The starting design was a helical minibinder of 92 residues, set against a DUF1330 domain-containing protein from Pseudomonadota. All structures and binding outcomes described here were predicted computationally rather than measured.

Target sequence: MSAYVIMFRDSTHDPEGLKTYAELALRAPSAKIELVASSKLGRHRVLEGDTIEAAVILRFPEWEDALEWYESPEYQAARKHRLASGTFRAVLIEGMPAGAGE

Starting binder: GISIEDLSDEELRELYREFSSRLGLFAFERDADISDPEENAEALRSFLEILRELGEGDRAAAFAAYLARQMPDPEIRRAFADVALEFYRENQ

Structure prediction before any mutation:
């Protein structure tokens, strides 16, 4: 079953640190990541709670693929810069089985 | 290196799918404004440089050439074409 990482960027205090994060994160094993939603590439609207700066939804083929990416030494090294540069929330959610046909 | 003219339609679709998600996520992570041609092109340049360092330079050059031809906005298309040409020369 597919798995999804939902990540919010709530605030940024070090934009240069985010650039470092992005460069290092690209070195992580990312071949299985599919970007299925992005507030920077599309619209977003906060329906409840505090404002956010941005959000993404990443899809992985399996739950274990998401963990392999997130827990990889390369992503963990990048993650230190992300957490030092702003406030984020991230959750991994198992997807639903494929729906019936039409 | 790999030339876009040598790729089948299926190979182009696979290349686009693989790298478009990585580029899109990279732009989100560095907070790039993809509607600004100069900022969008700088994000592309940074992305391609990192792919080169990872040993994916030939595939990155083919992706950049394809992407530069596909952009609907003339200013973004021109900026991307400049980045793609610069990257191709450096990847020789």
């Amino acid at each position: 079953m597919s798995a999804y990482v939902i990540m919010f960027r709530d605030s940024t205090h070090d934009p240069e640190g985010l650039k470092t994060y992005a460069e290092l994160a690209l070195r992580a094993p990312s071949a299985k990541i599919e970007l299925v939603a992005s507030s920077k590439l599309g619209r977003h609207r906060v329906l409840e709670g505090d404002t956010i700066e941005a959000a993404v939804i990443l899809r992985f083929p399996e739950w274990e693929d998401a963990l392999e990416w997130y827990e990889s030494p390369e992503y963990q090294a990048a993650r230190k810069h992300r957490l030092a540069s702003g406030t984020f929330r991230a959750v991994l959610i198992e997807g639903m089985p494929a729906g019936a046909g039409e | 290196g790999i030339s876009i003219e040598d790729l089948s339609d299926e190979e182009l679709r696979e290349l686009y799918r693989e790298f478009s998600s990585r580029l899109g996520l990279f732009a989100f992570e560095r907070d790039a404004d993809i509607s600004d041609p100069e900022e969008n092109a700088e994000a592309l340049r940074s992305f391609l440089e990192i792919l080169r360092e990872l040993g994916e330079g030939d595939r990155a050059a083919a992706f950049a050439a394809y992407l530069a031809r596909q952009m609907p906005d003339p200013e973004i298309r021109r900026a991307f074409a400049d980045v793609a040409l610069e990257f191709y020369r450096e990847n020789q």

The binder's first helix laid L25 against target I33 and L58, and F28 against the target strand bearing A54, A55 and V56. Binder F26, E29 and R30 met the target's helical stretch from K19 to R27, as did F47, I50, E53 and L54 from the binder's second helix. In the connecting loop, binder D31 formed salt bridges with target R9 and K40. This design was the first template, the best design so far on which each variant was built.

## Variant 1: F26I, F28R

In predicted binding, the F26I/F28R variant was greatly impaired. Binder F26 had rested on target A22, E23 and L26, and F28 on the strand, but the variant could not be placed reliably. Removing both rings and bringing charge to a nonpolar patch probably contributed.

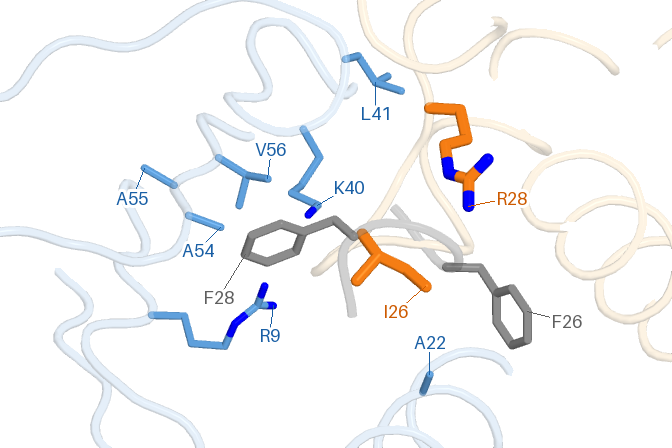
F28R and F26I laid onto the earlier pose near target A22, K40 and V56, with old side chains gray, new ones orange and target residues blue. The close-ups each come from a single predicted structure, whose polar contacts are dashed; the discussion ignores those that don't recur across predictions.

## Variant 2: R30V, I50W

The R30V/I50W variant was predicted to associate far less readily than the template, and its position was uncertain. Valine removed a positive charge beside target K19, but tryptophan may have been too bulky where binder I50 had fitted against target E23 and L26.

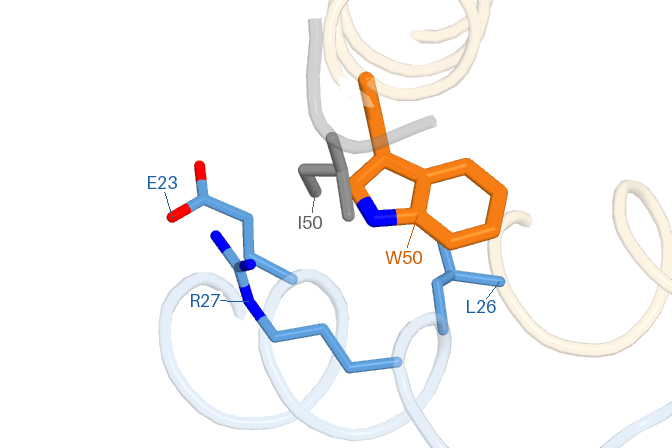
I50W beside target E23, L26 and R27.

## Variant 3: F26W, A32W, L54E

Together, F26W, A32W and L54E hardly altered the binder's computed affinity, and the template was kept. Binder W26 held target L26 but lost A22 and E23, while binder E54 gave up leucine's contact with target R27. New contacts, from binder W32 to target K40 and binder R17 to target S30 and A31, may have compensated.

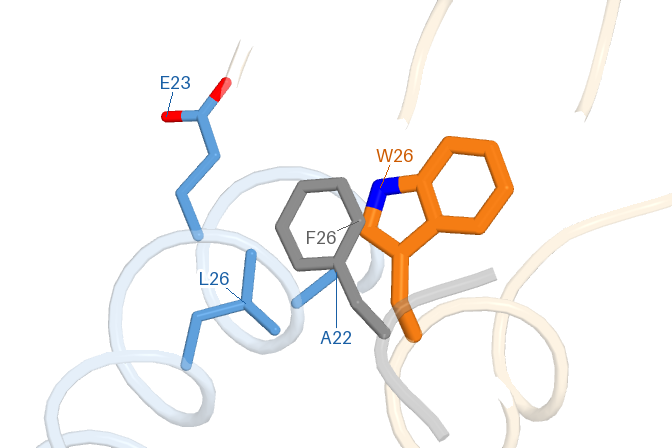
F26W with target A22, E23 and L26.

## Variant 4: R22A, L25W, E29Q

For R22A/L25W/E29Q, modelled binding showed a loss relative to the template, with no dependable placement. Binder R22 had only grazed the target, whereas binder L25 had lain against target I33 and L58, and binder E29 had hydrogen-bonded to target Y21. Crowding by tryptophan was one possible cause.

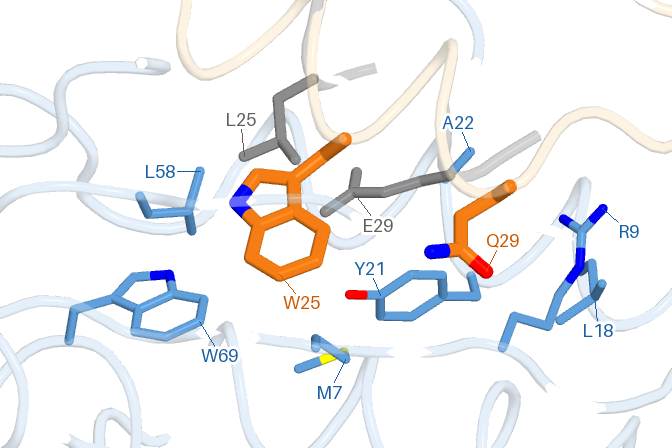
L25W and E29Q near target Y21, A22, L58 and W69.

## Variant 5: R22A, F47Y

R22A with F47Y sharply weakened predicted affinity and left the binding arrangement unresolved. Binder F47 had contacted target L26, a nonpolar neighbor that might suit a hydroxyl poorly. A role for binder R22, despite its faint contact with target L26 and S30, could not be excluded.

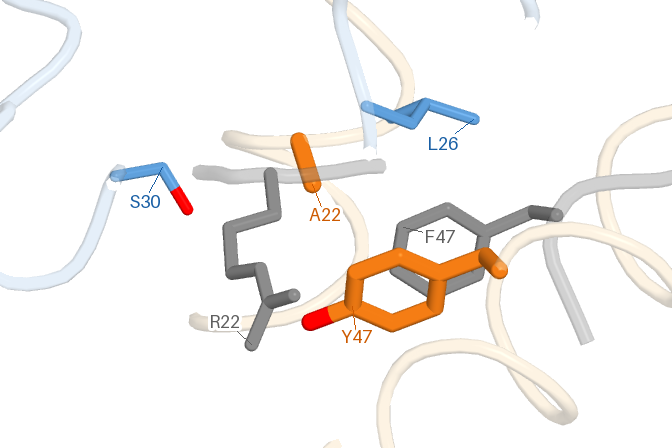
R22A and F47Y near target L26 and S30.

## Variant 6: G24L, R30Y, E38A

With G24L, R30Y and E38A, predicted binding was greatly improved, and this variant became the template. Binder L24 packed against target L41, which glycine had scarcely reached. Binder Y30 kept arginine's contacts with target K19 and A22 without placing like charges together. Binder F28 gained target K40 but lost its backbone hydrogen bond to target R9, and binder position 38 made no lasting contact. Added packing and reduced repulsion were plausible causes, although neither was tested alone.

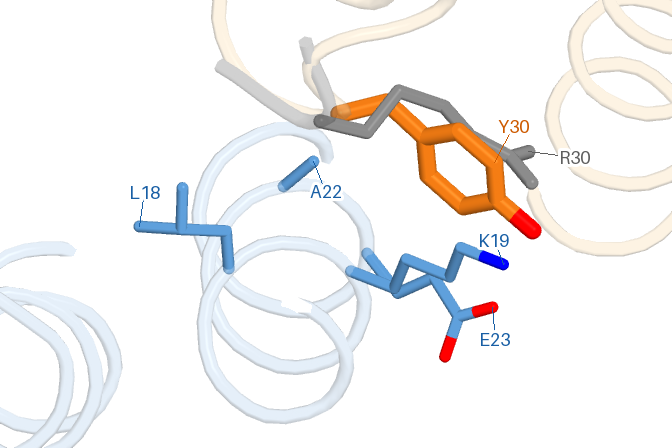
R30Y beside target L18, K19, A22 and E23.

## Variant 7: E29N, S46R

The E29N/S46R variant was expected to associate more readily than the template, and both mutations were carried forward. Binder R46 formed a salt bridge with target E23, which serine had only brushed. Binder N29 stayed against target Y21 and A22 without glutamate's hydrogen bond. The new charge pair may have outweighed both that loss and a broken bridge between binder E42 and target K19.

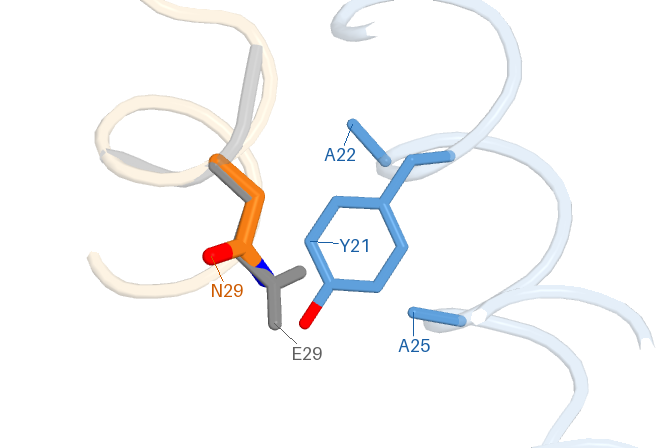
E29N beside target Y21, A22 and A25.

## Variant 8: L7F, F28D

Within the binder, L7F and F28D decreased predicted affinity. Position 7 stayed out of contact. Binder D28 hydrogen-bonded to target S38 and still touched K40, but abandoned the target's A54 to V56 patch, while binder D31 lost its bridge to target R9. A polar bond apparently could not replace the ring's packing.

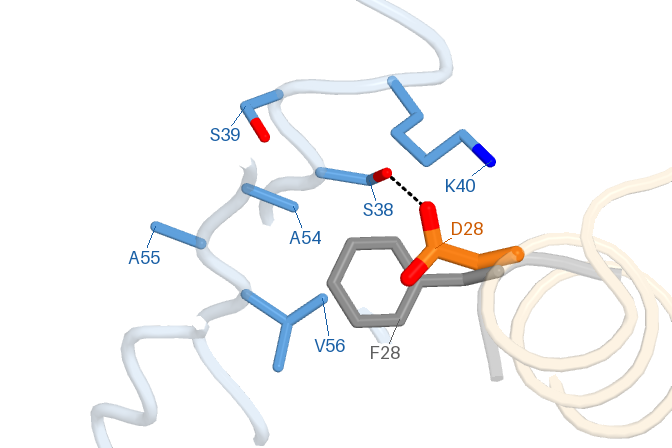
F28D near target S38, K40 and A54 to V56.

## Variant 9: F28D, L51M

When F28D was paired with L51M, the computed result was a loss of binding relative to the template. Aspartate again traded the target strand for a hydrogen bond to target S38. Binder M51 reached target L26 better than leucine had, without rescuing the variant. The repeated result pointed toward F28D as the cause.

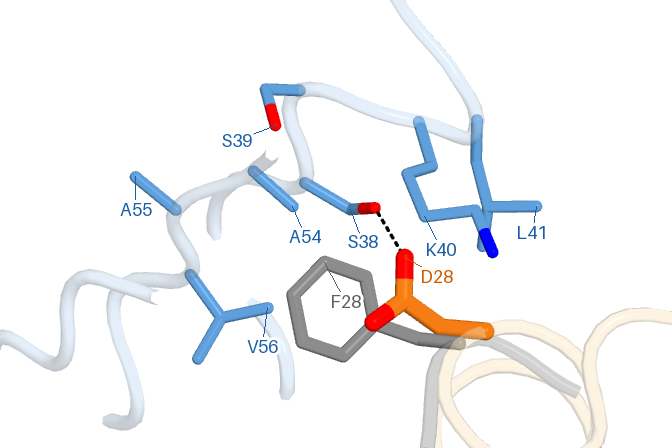
F28D with target S38, K40, L41 and A54 to V56.

## Variant 10: E49S, I76R

E49S and I76R weakened modelled affinity. Neither binder position made a lasting target contact before or after mutation, so the contacts did not explain the result.

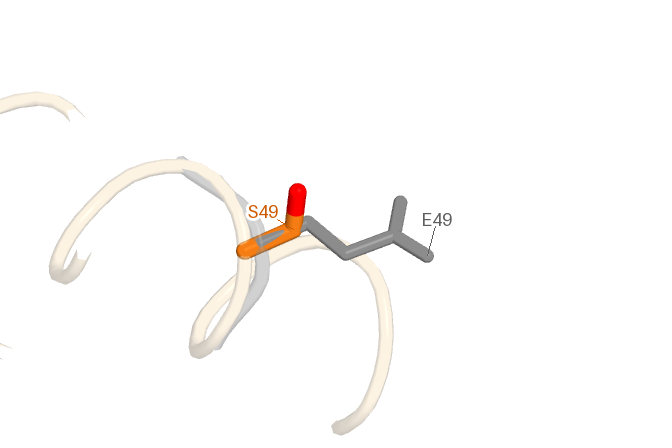
E49S, with no target residue near enough to be drawn.

## Variant 11: E14A, E53D

In predicted binding, E14A/E53D was essentially unchanged, and it was not adopted. Binder position 14 lay outside the interface. Binder D53 preserved the salt bridge to target R27, suggesting that a shorter acid could serve there.

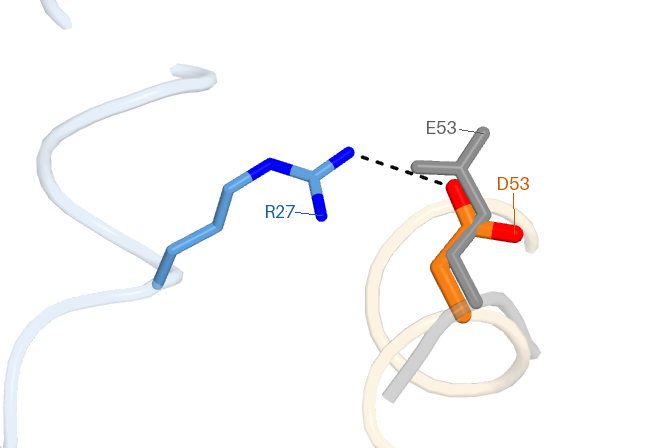
E53D beside target R27.

## Variant 12: L25M, D31E, E53W

The L25M/D31E/E53W variant was modelled as associating far less readily than the template. Binder M25 kept target L58 but lost I33. The longer binder E31 still bridged to target R9, but lost target K40 and approached the target's own E53, a like charge. Binder W53 replaced a salt bridge to target R27 with packing. Any of these changes could have contributed.

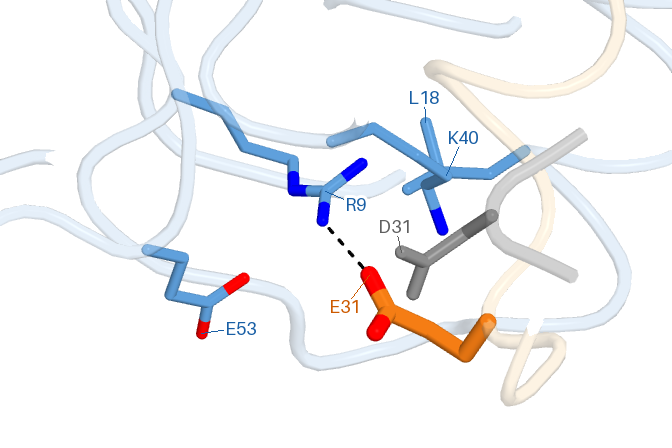
D31E among target R9, L18, K40 and E53.

## Variant 13: D31G, R46T

D31G and R46T lowered the binder's expected affinity. Glycine surrendered the salt bridges to target R9 and K40, and threonine touched target E23 without pairing with its charge. The result suggested that these charge pairs mattered, though it did not apportion their value.

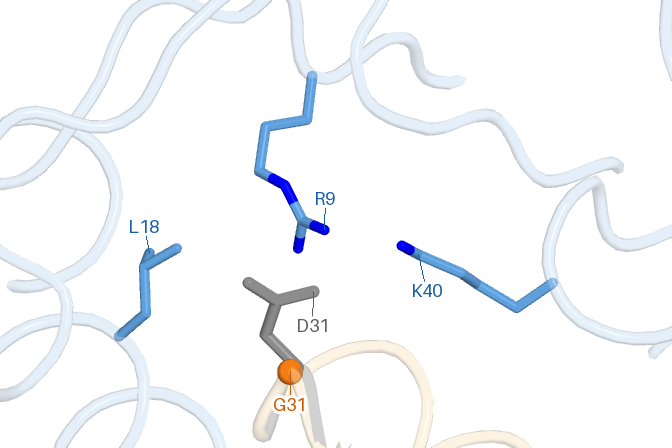
D31G near target R9, L18 and K40.

## Variant 14: Y30A, I50W

For Y30A/I50W, the binding prediction was a large loss, and no reliable complex emerged. Binder Y30 had covered target K19, A22 and E23, and binder I50 had met target E23, L26 and R27. Alanine probably left a gap against this helix, while tryptophan may have crowded it.

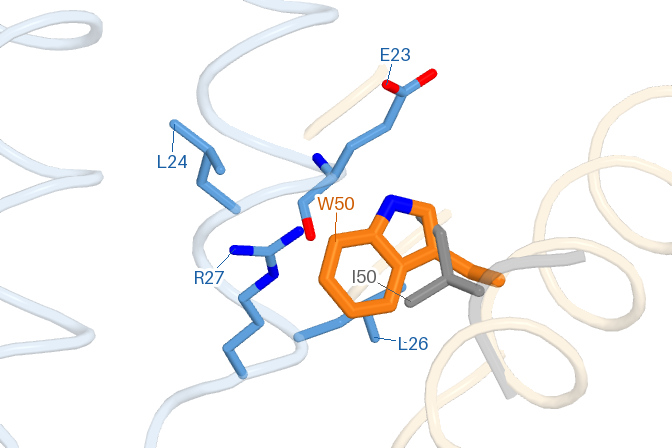
I50W near target E23, L24, L26 and R27.

## Variant 15: F28I, I50W

F28I with I50W weakened computed affinity. Binder I28 contacted target L35, S38, K40 and L41, leaving the A54 to V56 patch. Binder W50 retained only target L26, and binder E53 lost its bridge to target R27. A new hydrogen bond from binder R22 to target S30 was not enough. Both replacements were hydrophobic, so shape appeared to matter too.

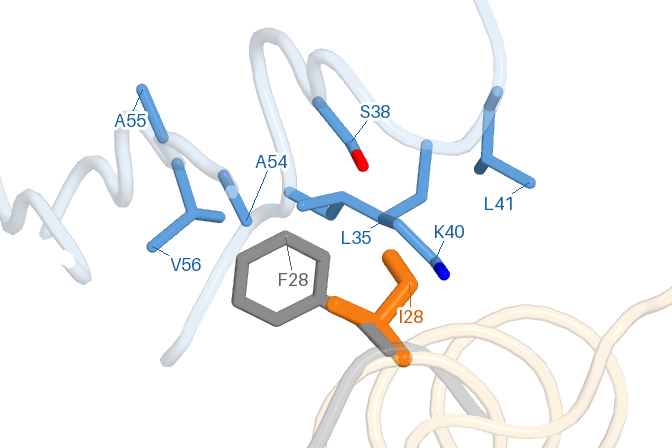
F28I among target L35, S38, K40, L41 and A54 to V56.

## Variant 16: F26W, D31S

With F26W and D31S, predicted binding was severely impaired. Binder W26 kept phenylalanine's contacts with target A22, E23 and L26, but binder S31 scarcely reached target R9 and K40. Those lost salt bridges were the likelier cause, since F26W had been tolerated in variant 3, albeit in a different background.

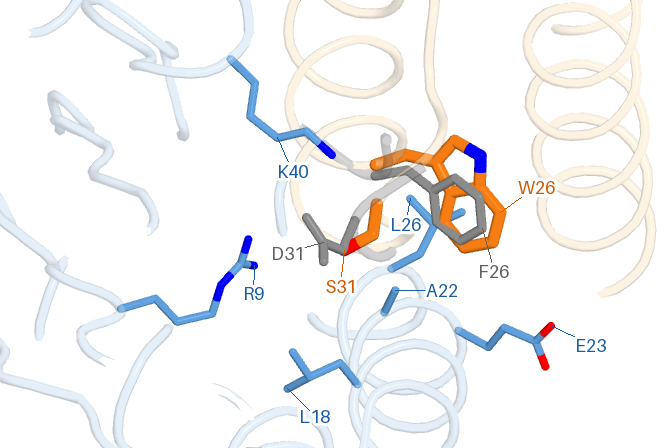
F26W and D31S with target R9, A22, E23, L26 and K40.

## Variant 17: N29E, E53Q

The N29E/E53Q variant was predicted to associate less readily than the template. Binder E29 regained its hydrogen bond to target Y21, while binder Q53 reduced the salt bridge with target R27 to a hydrogen bond. The missing charge pair, a preference for asparagine at binder position 29, or both could have been responsible.

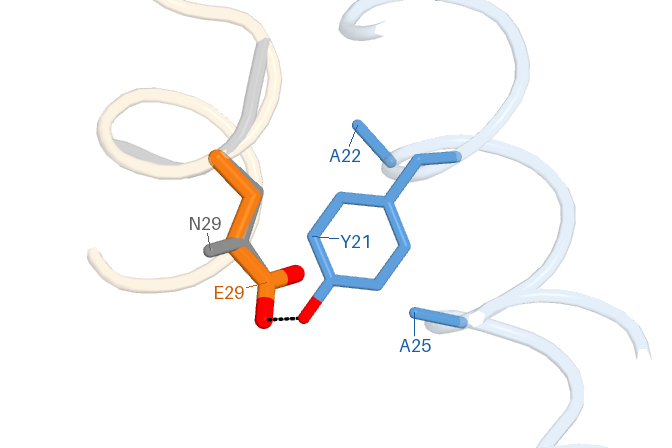
N29E beside target Y21, A22 and A25.

## Variant 18: L24Y, F26Y

L24Y and F26Y greatly decreased modelled affinity, and the binder shifted on the target. Binder Y24 left target L41 for I33, L35, L58 and W69, while binder Y26 lost hold of the target helix. Binder L25, F28 and D31 also shed contacts. The larger, more polar side chains seemed incompatible with the original arrangement.

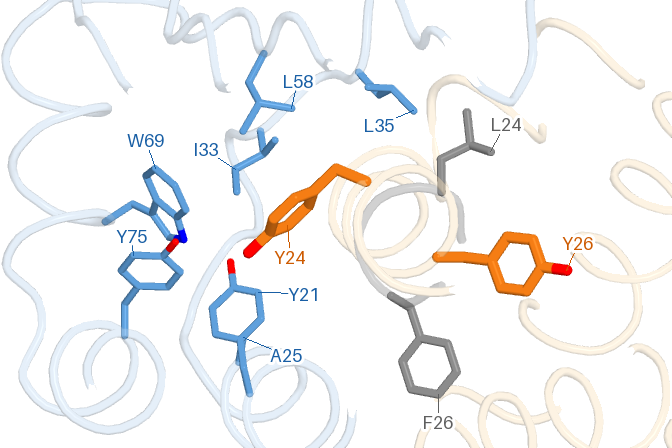
L24Y and F26Y, with the old binder laid onto the new pose, near target I33, L35, L58 and W69.

## Variant 19: N29G, R46F

Modelling of N29G/R46F gave a large loss of binding relative to the template. Binder G29 only skimmed target Y21 and A22, and binder F46 made no lasting contact where arginine had paired with target E23. Binder D31 also lost its bridge to target K40. Glycine may additionally have loosened the binder's first helix.

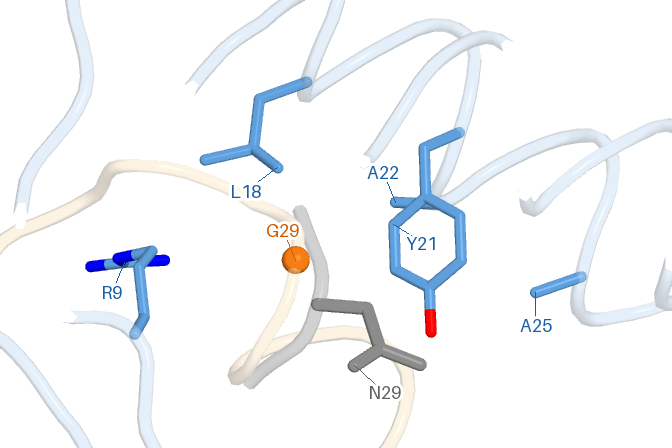
N29G near target R9, L18, Y21, A22 and A25.

## The resulting design

The best design was variant 7, which carried G24L, E29N, R30Y, E38A and S46R. It was predicted to bind far better than the starting design, with a confidently modelled interface.

Final binder: GISIEDLSDEELRELYREFSSRLLLFAFNYDADISDPAENAEALRRFLEILRELGEGDRAAAFAAYLARQMPDPEIRRAFADVALEFYRENQ

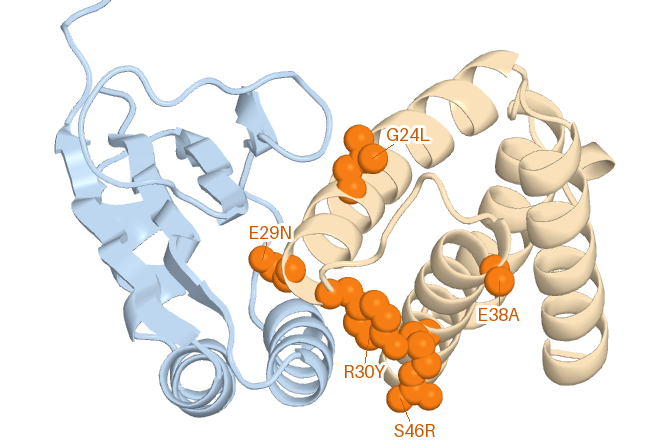
The final complex, with the target pale blue, the binder pale orange and side chains that differ from the start as orange spheres.

The predictions favored closely fitted nonpolar side chains: binder F28 on target A54 to V56, binder L25 on target I33 and L58, and binder L24 on target L41. Along the target helix, they favored binder F26, F47 and I50 around target L26, a compact binder N29 at target Y21, and an uncharged binder Y30 beside target K19. Complementary charges completed the interface, with aspartate at binder position 31 for target R9 and K40, arginine at 46 for target E23, and either acid at 53 for target R27.

The predictions disfavored variants that broke these salt bridges, replaced binder F28, put tryptophan at binder position 25 or 50, put tyrosine at 24, 26 or 47, or pared back 29 or 30 to glycine or alanine. Because every variant combined mutations, each single-position preference remained an inference.